# Editing a nanobody against a Streptococcus suis MucBP domain

A glutamate on one strand of the target lies against the starting nanobody's CDR2 loop, which hydrogen-bonds to it through its backbone. The target is a MucBP domain-containing protein from Streptococcus suis, possibly just one domain of it.

Target sequence: AHAPENGVVKEGEQTITYEYKEKVETPVVKTGSVVARYVIEGTEDEIADDKSVKPTDTPVDEPYGDTPPATITKDGKTYELVRTRTNEGDAPSNGTVVEGEQTITYEYKEKVETPV

Starting nanobody: QVQLVESGGGLVQAGGSLRLSCAASGRTGSIRVMGWFRQAPGKEREFVAAIGRRLGTTYYADSVKGRFTISRDNAKNTVYLQMNSLKPEDTAVYYCAASLTSPGAQSPEDNYDYWGQGTQVTVSS

The two are predicted to dock like this:
């Protein structure tokens, strides 16, 4: 039915316009988000600002993927990527959006320069 | 390790508003989600709202959507619940909770690791 309207039916000889409109509920779209954080291996010590991989209004089931930087420099130190953390509560670097704020945790280790 | 302290509860007439606050202290860096639950007399504790720490992603129980708003101030490690258009059925003890994981939109209370003492909200008709 086009142009819904509360219960009023107006008919011509050739045309029936049916409008119903009690209370039209907009379908609820479930959404989520994906954020990446960058920490020192085995700690919660952050070495870079968060990256928004998918914003807070991303529809559920939207695919996401993220590639972290191979290195991060902070306070004159160079850190190199070790792994994507897989603890409880950590999101994979690739997946699909679910309801919630999913957090990808990338772990980094300070690069130790070999003495010359 | 994390302590949560609620404030802002009280008595209010139907149609009124209240704002609850929950300040987190201690090792708050591991918190991923903070939220609110409520328990009316003789009922099980139920989810109300939650907010993600990093992006501010929000979730609401259907019974409060459009009336309640959860927000945060990360600098103060505080979350707020603005409760508008209050109804007598909103009368309950409201509990702040924090999770070290990223639970879904409406997660069971066992997914929350830390809890406040609760604050009473009473809505008179």
């Amino acid at each position: 039915a086009h142009a819904p309207e509360n219960g009023v039916v107006k008919e011509g000889e050739q045309t029936i316009t049916y409008e119903y409109k009690e209370k039209v509920e907009t379908p609820v779209v479930k959404t989520g988000s994906v954020v990446a954080r960058y920490v020192i291996e085995g700690t919660e010590d952050e070495i870079a600002d968060d990256k928004s991989v998918k914003p807070t209004d991303t529809p559920v089931d939207e695919p996401y993927g993220d590639t972290p930087p191979a290195t991060i420099t902070k306070d004159g130190k160079t850190y190199e990527l070790v792994r994507t953390r897989t603890n409880e509560g950590d999101a994979p670097s690739n997946g699909t959006v679910v309801e919630g704020e999913q957090t990808i945790t990338y772990e980094y280790k300070e690069k130790v320069e070999t003495p010359v | 390790q994390v302590q949560l302290v609620e404030s802002g509860g009280g008595l209010v007439q139907a149609g009124g508003s209240l704002r609850l606050s929950c300040a987190a202290s201690g090792r708050t860096g591991s918190i991923r989600v903070m939220g609110w639950f409520r328990q009316a007399p003789g009922k099980e504790r139920e989810f109300v709202a939650a907010i993600g720490r990093r992006l501010g992603t929000t979730y609401y129980a259907d019974s409060v959507k459009g009336r309640f708003t959860i927000s945060r101030d990360n600098a103060k490690n505080t979350v707020y619940l603005q409760m508008n258009s209050l109804k007598p059925e909103d009368t309950a003890v409201y509990y702040c909770a924090a999770s070290l994981t990223s639970p879904g939109a409406q997660s069971p209370e066992d997914n929350y690791d830390y809890w406040g003492q609760g604050t009473q909200v009473t809505v008179s008709s």

All structures and binding changes here are computed predictions, not measurements. Numbering runs sequentially along each chain rather than following an antibody scheme. Edits always belong to the binder, and each design is built on and compared with the running best, initially the starting nanobody.

## T57N

Problem: Does T57N leave predicted binding unchanged?

Solution: No, it goes down. In CDR2, T57 packs on the target's G32, S33 and E101 and hydrogen-bonds to the last two. The variant cannot be placed reliably, but asparagine's amide may fit those partners less well than threonine's hydroxyl.

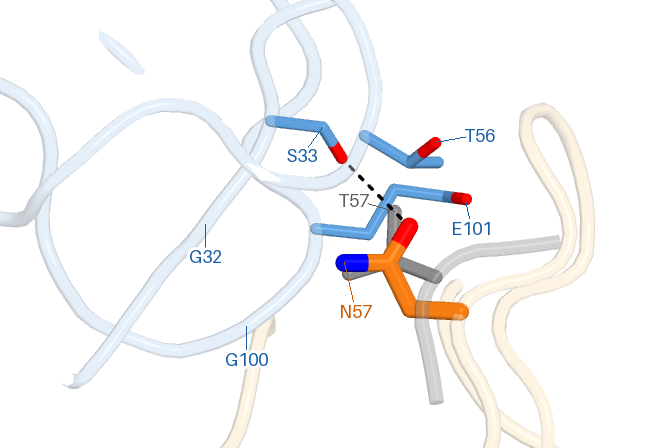
T57N near target S33 and E101, with the old side chain gray, the new one orange and target residues blue. Throughout, dashed lines are the polar contacts of just the one model drawn; the description keeps to bonds found in a majority of the models.

## R54Y

Problem: What's the binding verdict on R54Y?

Solution: Unfavorable: much weaker predicted binding. CDR2's R54 packs on target V35 and forms salt bridges with E46 and D50, despite the like-charged R37 nearby. No dependable pose emerges with tyrosine, whose rigid ring may be awkward here.

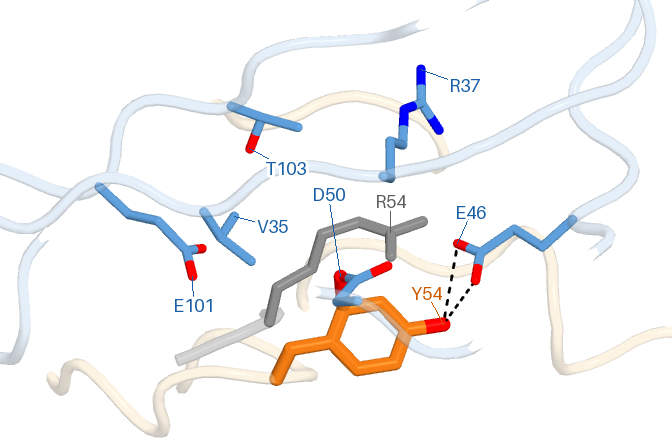
R54Y with target V35, R37, E46 and D50.

## T101A

Problem: Is T101A an upgrade over the running best for binding?

Solution: No, it is a large predicted downgrade. The binder's T101, in CDR3, rests against the target's E88 and G89 loop. Alanine removes both bulk and a hydroxyl, and the binder's placement becomes uncertain.

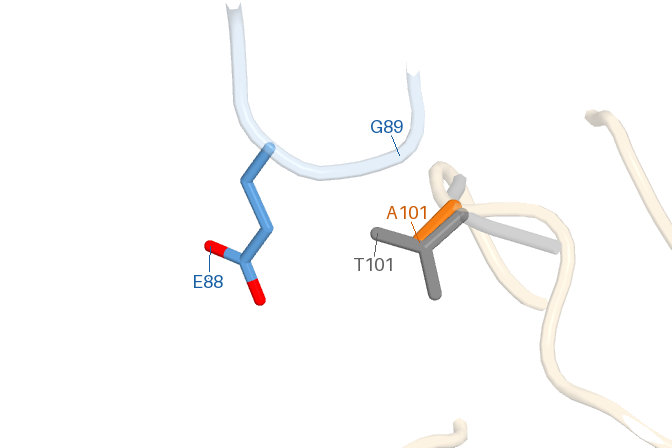
T101A overlaid on the earlier pose, with target E88 and G89.

## L55Y+G104Y

Problem: Does L55Y+G104Y improve binding to the target?

Solution: No, predicted binding is far worse. CDR2's L55 packs on target V35 and E101, while CDR3's G104 only grazes target E99. Either new ring could crowd the interface, but without a trustworthy pose or separate edits the cause stays open.

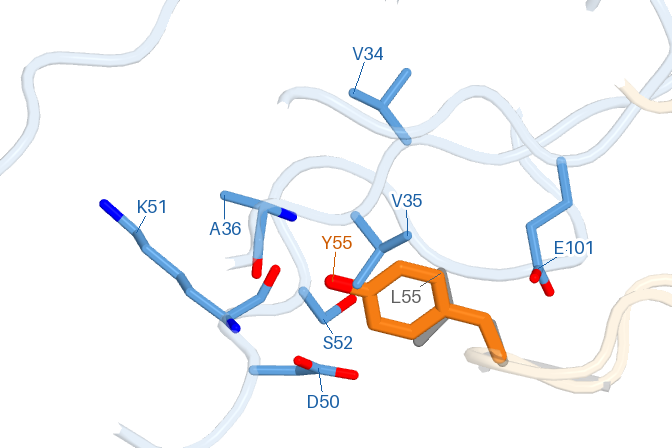
L55Y overlaid on the earlier pose, with target V35, S52 and E101.

## Y59L

Problem: After Y59L, does the binder hold the target more or less avidly?

Solution: Apparently neither; predicted binding looks unchanged, and the edit is not kept. CDR2's Y59 packs on target G100 and hydrogen-bonds to its backbone. Leucine loses that bond but packs on both E99 and G100, and binder T57 also reaches G100. The added packing may offset the loss.

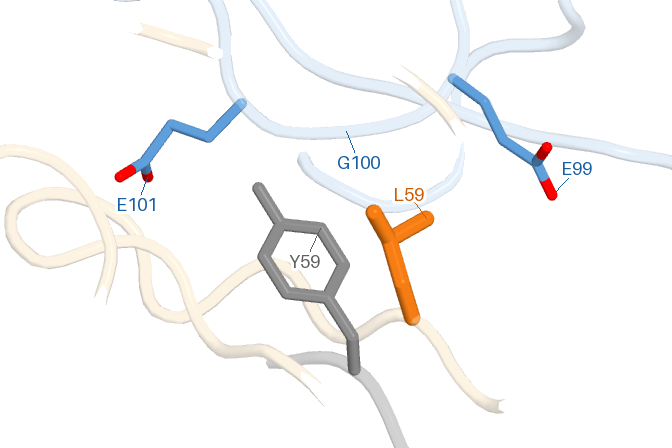
Y59L with target E99, G100 and E101.

## T101V

Problem: Does T101V leave predicted binding unchanged?

Solution: No, it drops sharply, leaving no reliable pose. Valine nearly matches the shape of the threonine beside target E88 and G89, but has no hydroxyl. Since alanine also fares badly, that hydroxyl probably matters, although the contacts do not show how.

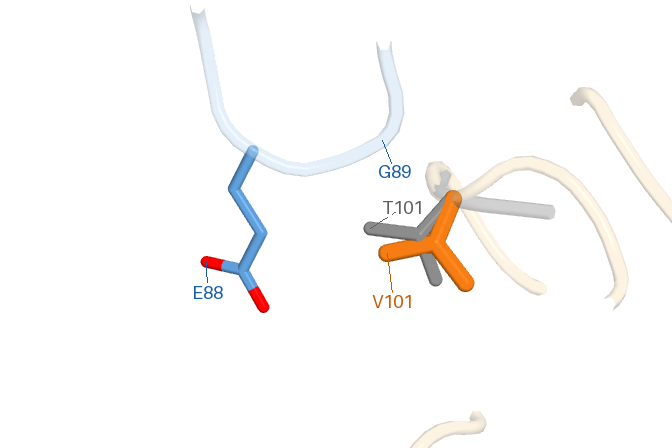
T101V overlaid on the earlier pose, with target E88 and G89.

## R54V+S102R

Problem: What's the binding verdict on R54V+S102R?

Solution: Unfavorable: binding is expected to be far weaker. Valine cannot make R54's polar contacts with target E46 and D50. In CDR3, a long arginine replaces the small serine that hydrogen-bonds to the target's E101 backbone. The pose is unresolved, and either edit could be responsible.

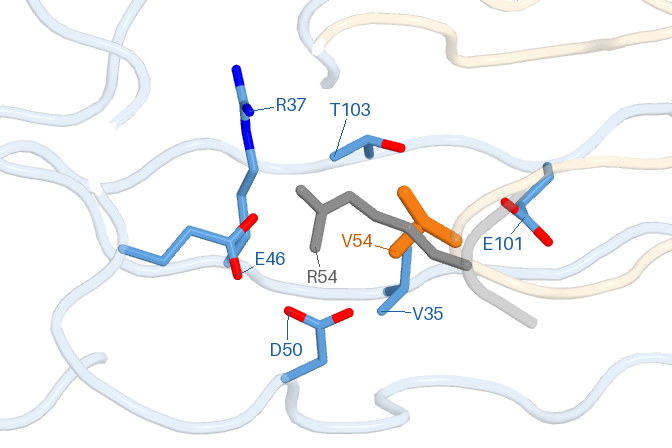
R54V overlaid on the earlier pose, with target V35, E46 and D50.

## R53G+L55F

Problem: Is R53G+L55F an upgrade over the running best?

Solution: No, it is a steep downgrade in modelled binding, with no convincing placement. Binder R53 and L55 both hydrogen-bond to target E101 through their backbones. Glycine might loosen this stretch of CDR2, or phenylalanine might fit poorly against target V35.

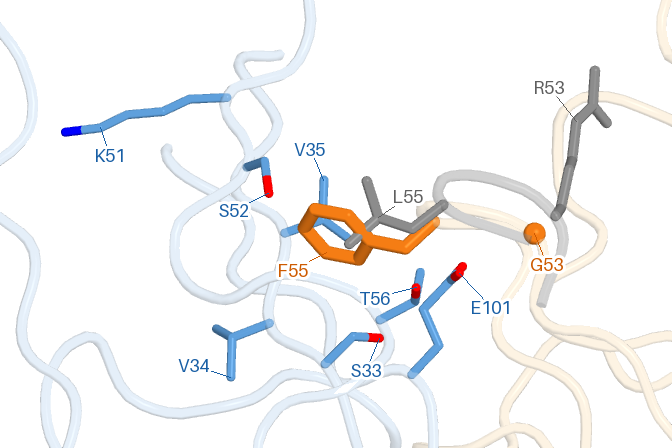
R53G+L55F overlaid on the earlier pose, with target V35, S52 and E101.

## G56N+T57D

Problem: Does G56N+T57D improve predicted binding?

Solution: No, it makes it much worse, and the complex is left uncertain. Both binder positions also offer backbone hydrogen bonds to target E101. Aspartate could repel that glutamate, while replacing glycine could strain the loop.

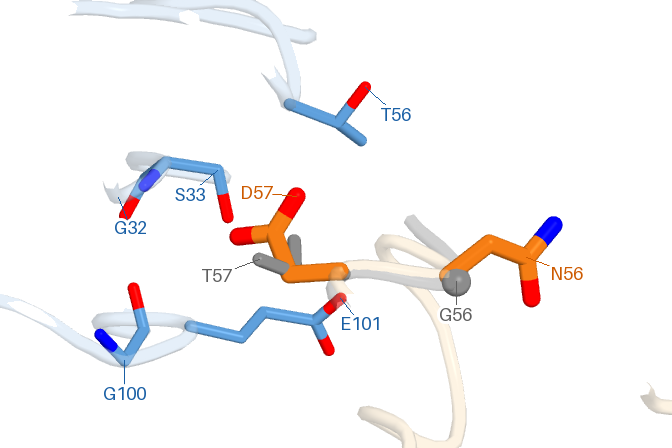
G56N+T57D overlaid on the earlier pose, with target S33 and E101.

## R32G+S102G

Problem: After R32G+S102G, is binding more or less avid?

Solution: Far less avid, the prediction suggests. CDR1's R32 forms a salt bridge with target D90, hydrogen-bonds to the G89 backbone and packs on T103. The glycines remove this side chain and the binder's S102 hydroxyl together. No firm pose results, and the two effects cannot be separated.

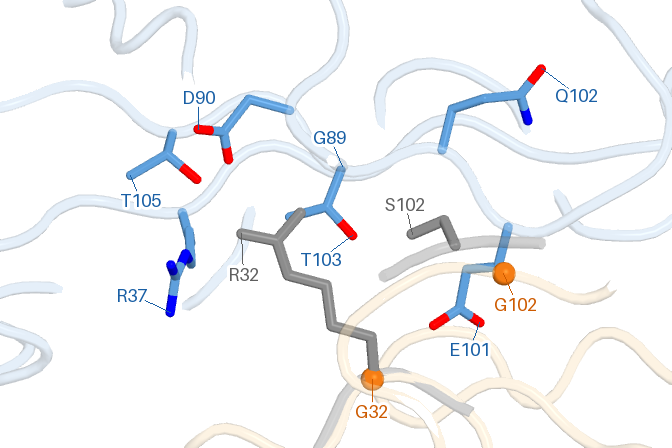
R32G+S102G overlaid on the earlier pose, with target G89, D90, E101 and T103.

## A105N

Problem: Does A105N leave predicted binding unchanged?

Solution: No, it goes up, and this design becomes the running best. CDR3's A105 simply packs on target E99. Asparagine keeps that packing and adds a hydrogen bond to the E99 backbone, a plausible source of the gain. Binder T57 also picks up contact with target G100.

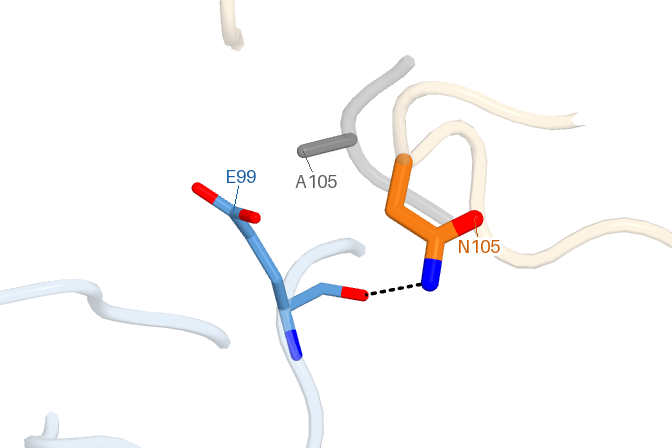
A105N with target E99.

## R54E+Y59L

Problem: What's the binding verdict on R54E+Y59L?

Solution: Unfavorable: far weaker computed binding, without a credible pose. Binder Y59 now packs on target E99, and leucine there was neutral earlier. Suspicion therefore falls on R54E, which would put a negative charge beside the target's acidic E46 and D50.

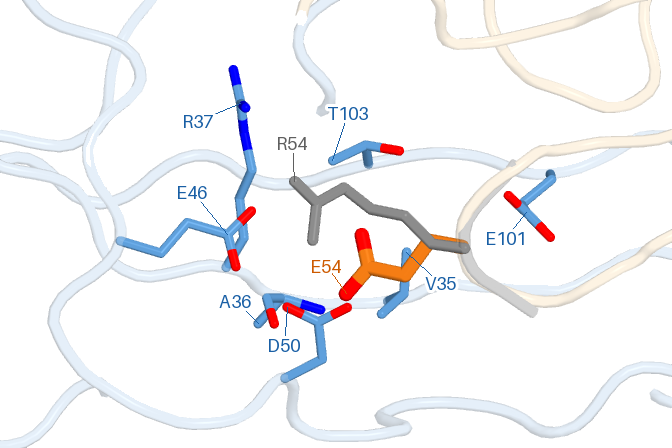
R54E overlaid on the earlier pose, with target R37, E46 and D50.

## G29K+T57R

Problem: Is G29K+T57R an upgrade over the running best?

Solution: No, it is a major predicted downgrade. CDR1's G29 only brushes target E44, while T57 hydrogen-bonds to target S33 and E101. Positive charges might seem suited to these glutamates, yet the binder finds no assured position. Arginine may be too large, or the glycine may matter for loop shape.

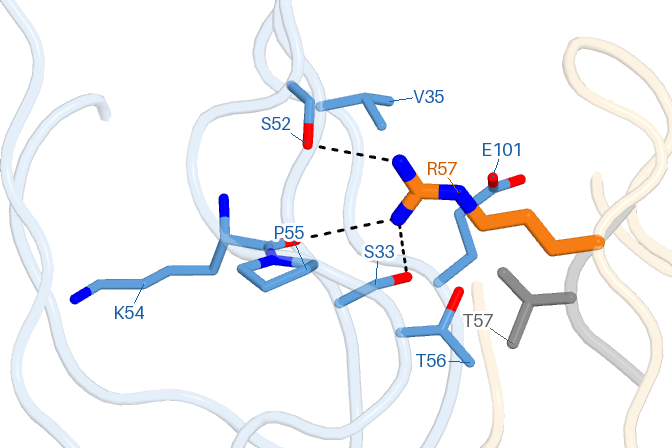
T57R with target S33, K54 and E101.

## T57Q+Y59I

Problem: Does T57Q+Y59I improve predicted binding?

Solution: Yes, and both edits join the running best. Glutamine trades threonine's side-chain bonds to target S33 and E101 for bonds to T31 and the D57 backbone, and adds packing on G32 and T56. Isoleucine covers target G100 as well as E99. Binder P103 loses its contacts with target G100 and E101, but the wider reach may outweigh that. Neither edit is tested alone.

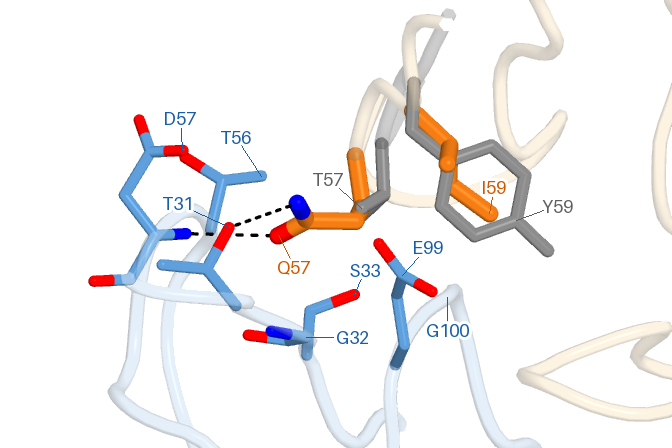
T57Q+Y59I with target T31, T56, D57, E99 and G100.

## R54T+L55F

Problem: After R54T+L55F, does the binder hold on more or less avidly?

Solution: Much less avidly, by prediction. Threonine gives up the salt bridges but packs on target V35 and hydrogen-bonds to D50. Phenylalanine spreads onto target S33, S52 and T56. The pose shifts: binder R32 leaves target D90 for E46, and binder Q57 loses its packing on target S33. Either edit could account for the decline.

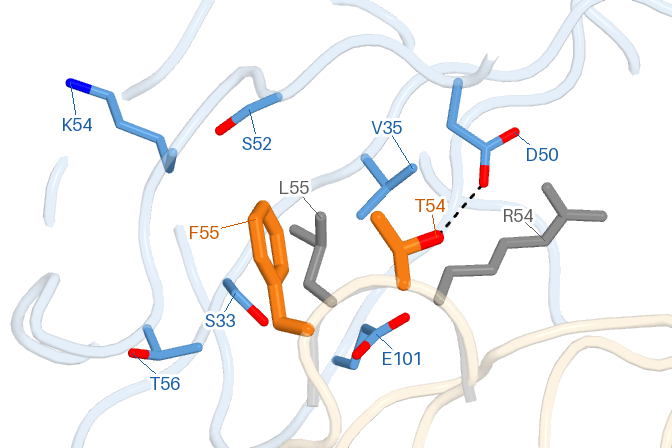
R54T+L55F with target S33, V35, D50, S52 and T56.

## R54T+P108A

Problem: Does R54T+P108A leave predicted binding unchanged?

Solution: No, it goes up, and this pair is carried forward. T54 again contacts target V35 and D50. Binder R32 leaves target G89 and D90 to form salt bridges with E46 and D50, R54's former partners. The smaller threonine may make room for it. CDR3 position 108 has no lasting target contact with either side chain, but could affect loop shape, so the credit cannot be divided.

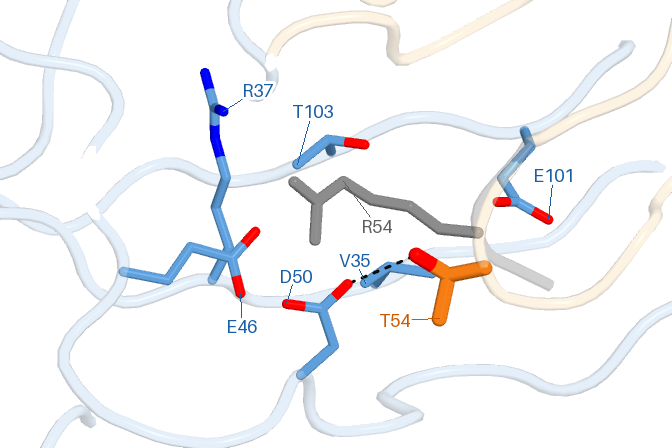
R54T with target V35, R37, E46 and D50.

## L55F

Problem: What's the binding verdict on L55F?

Solution: Unfavorable: much weaker predicted binding. Phenylalanine keeps leucine's packing on target V35, S52 and E101 and adds S33 and T56. Binder Q57 rearranges, losing its bond to the target's D57 backbone while bonding to S33 and the T56 backbone. Extra contact does not help, perhaps because the ring crowds its neighbor. This result also makes L55F the likelier cause of the drop with R54T+L55F.

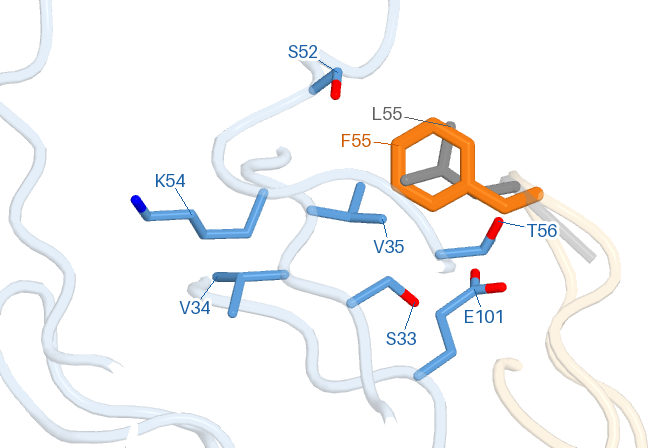
L55F with target S33, V35, S52, T56 and E101.

## T54R+L55H

Problem: Is T54R+L55H an upgrade over the running best?

Solution: No, it is a predicted downgrade. Arginine reclaims target E46 and D50, and binder R32 returns to target D90, near the like-charged R85. Histidine hydrogen-bonds to target S33 and S52, yet the design still loses ground. Either the restored arginine arrangement or another ring at position 55 could be the cost.

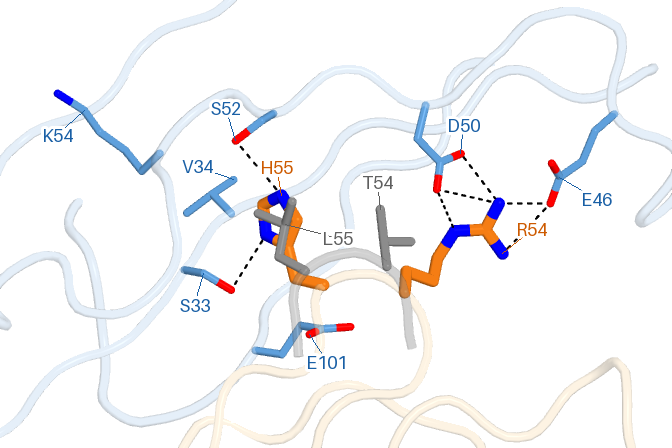
T54R+L55H with target S33, E46, D50 and S52.

## What this target wants from a binder

The best design overall carries R54T+T57Q+Y59I+A105N+P108A. It has a confidently modelled interface and is predicted to bind far better than the start.

Final sequence: QVQLVESGGGLVQAGGSLRLSCAASGRTGSIRVMGWFRQAPGKEREFVAAIGRTLGQTIYADSVKGRFTISRDNAKNTVYLQMNSLKPEDTAVYYCAASLTSPGNQSAEDNYDYWGQGTQVTVSS

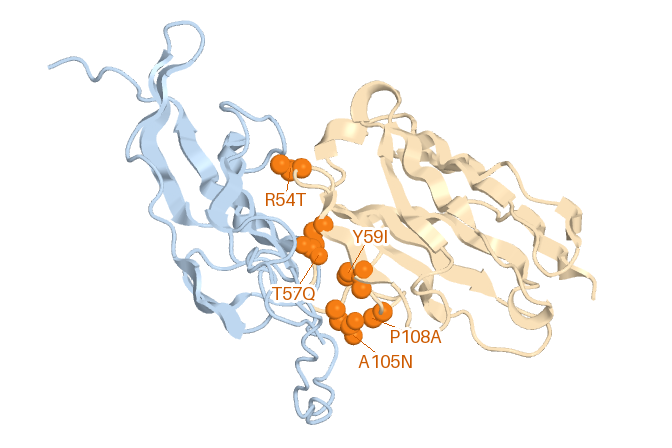
The final complex, with the target pale blue, the binder pale orange and side chains that differ from the start as orange spheres.

The predictions favor a CDR2 whose backbone, from position 53 through 57, hydrogen-bonds to target E101. Along it, they favor a small polar threonine at 54 for target V35 and D50, leucine at 55 against V35 and S52, and a neutral, long-reaching glutamine at 57 for T31 and the D57 backbone. A hydrophobic side chain at 59 suffices for target E99 and G100. In CDR1, arginine at 32 supplies the positive charge for target E46 and D50.

In CDR3, the predictions favor threonine at 101 against target G89, and the retained serine at 102 bonds to the target's G89 and T103 backbones. Asparagine at 105 helps when introduced, although its contact with target E99 is not evident in the final model.

The clearest things to avoid are phenylalanine at 55, tyrosine at 54, asparagine at 57, and alanine or valine at 101. Other rings at 55, glutamate at 54 and charges at 57 are also suspect, though they appear only in paired edits.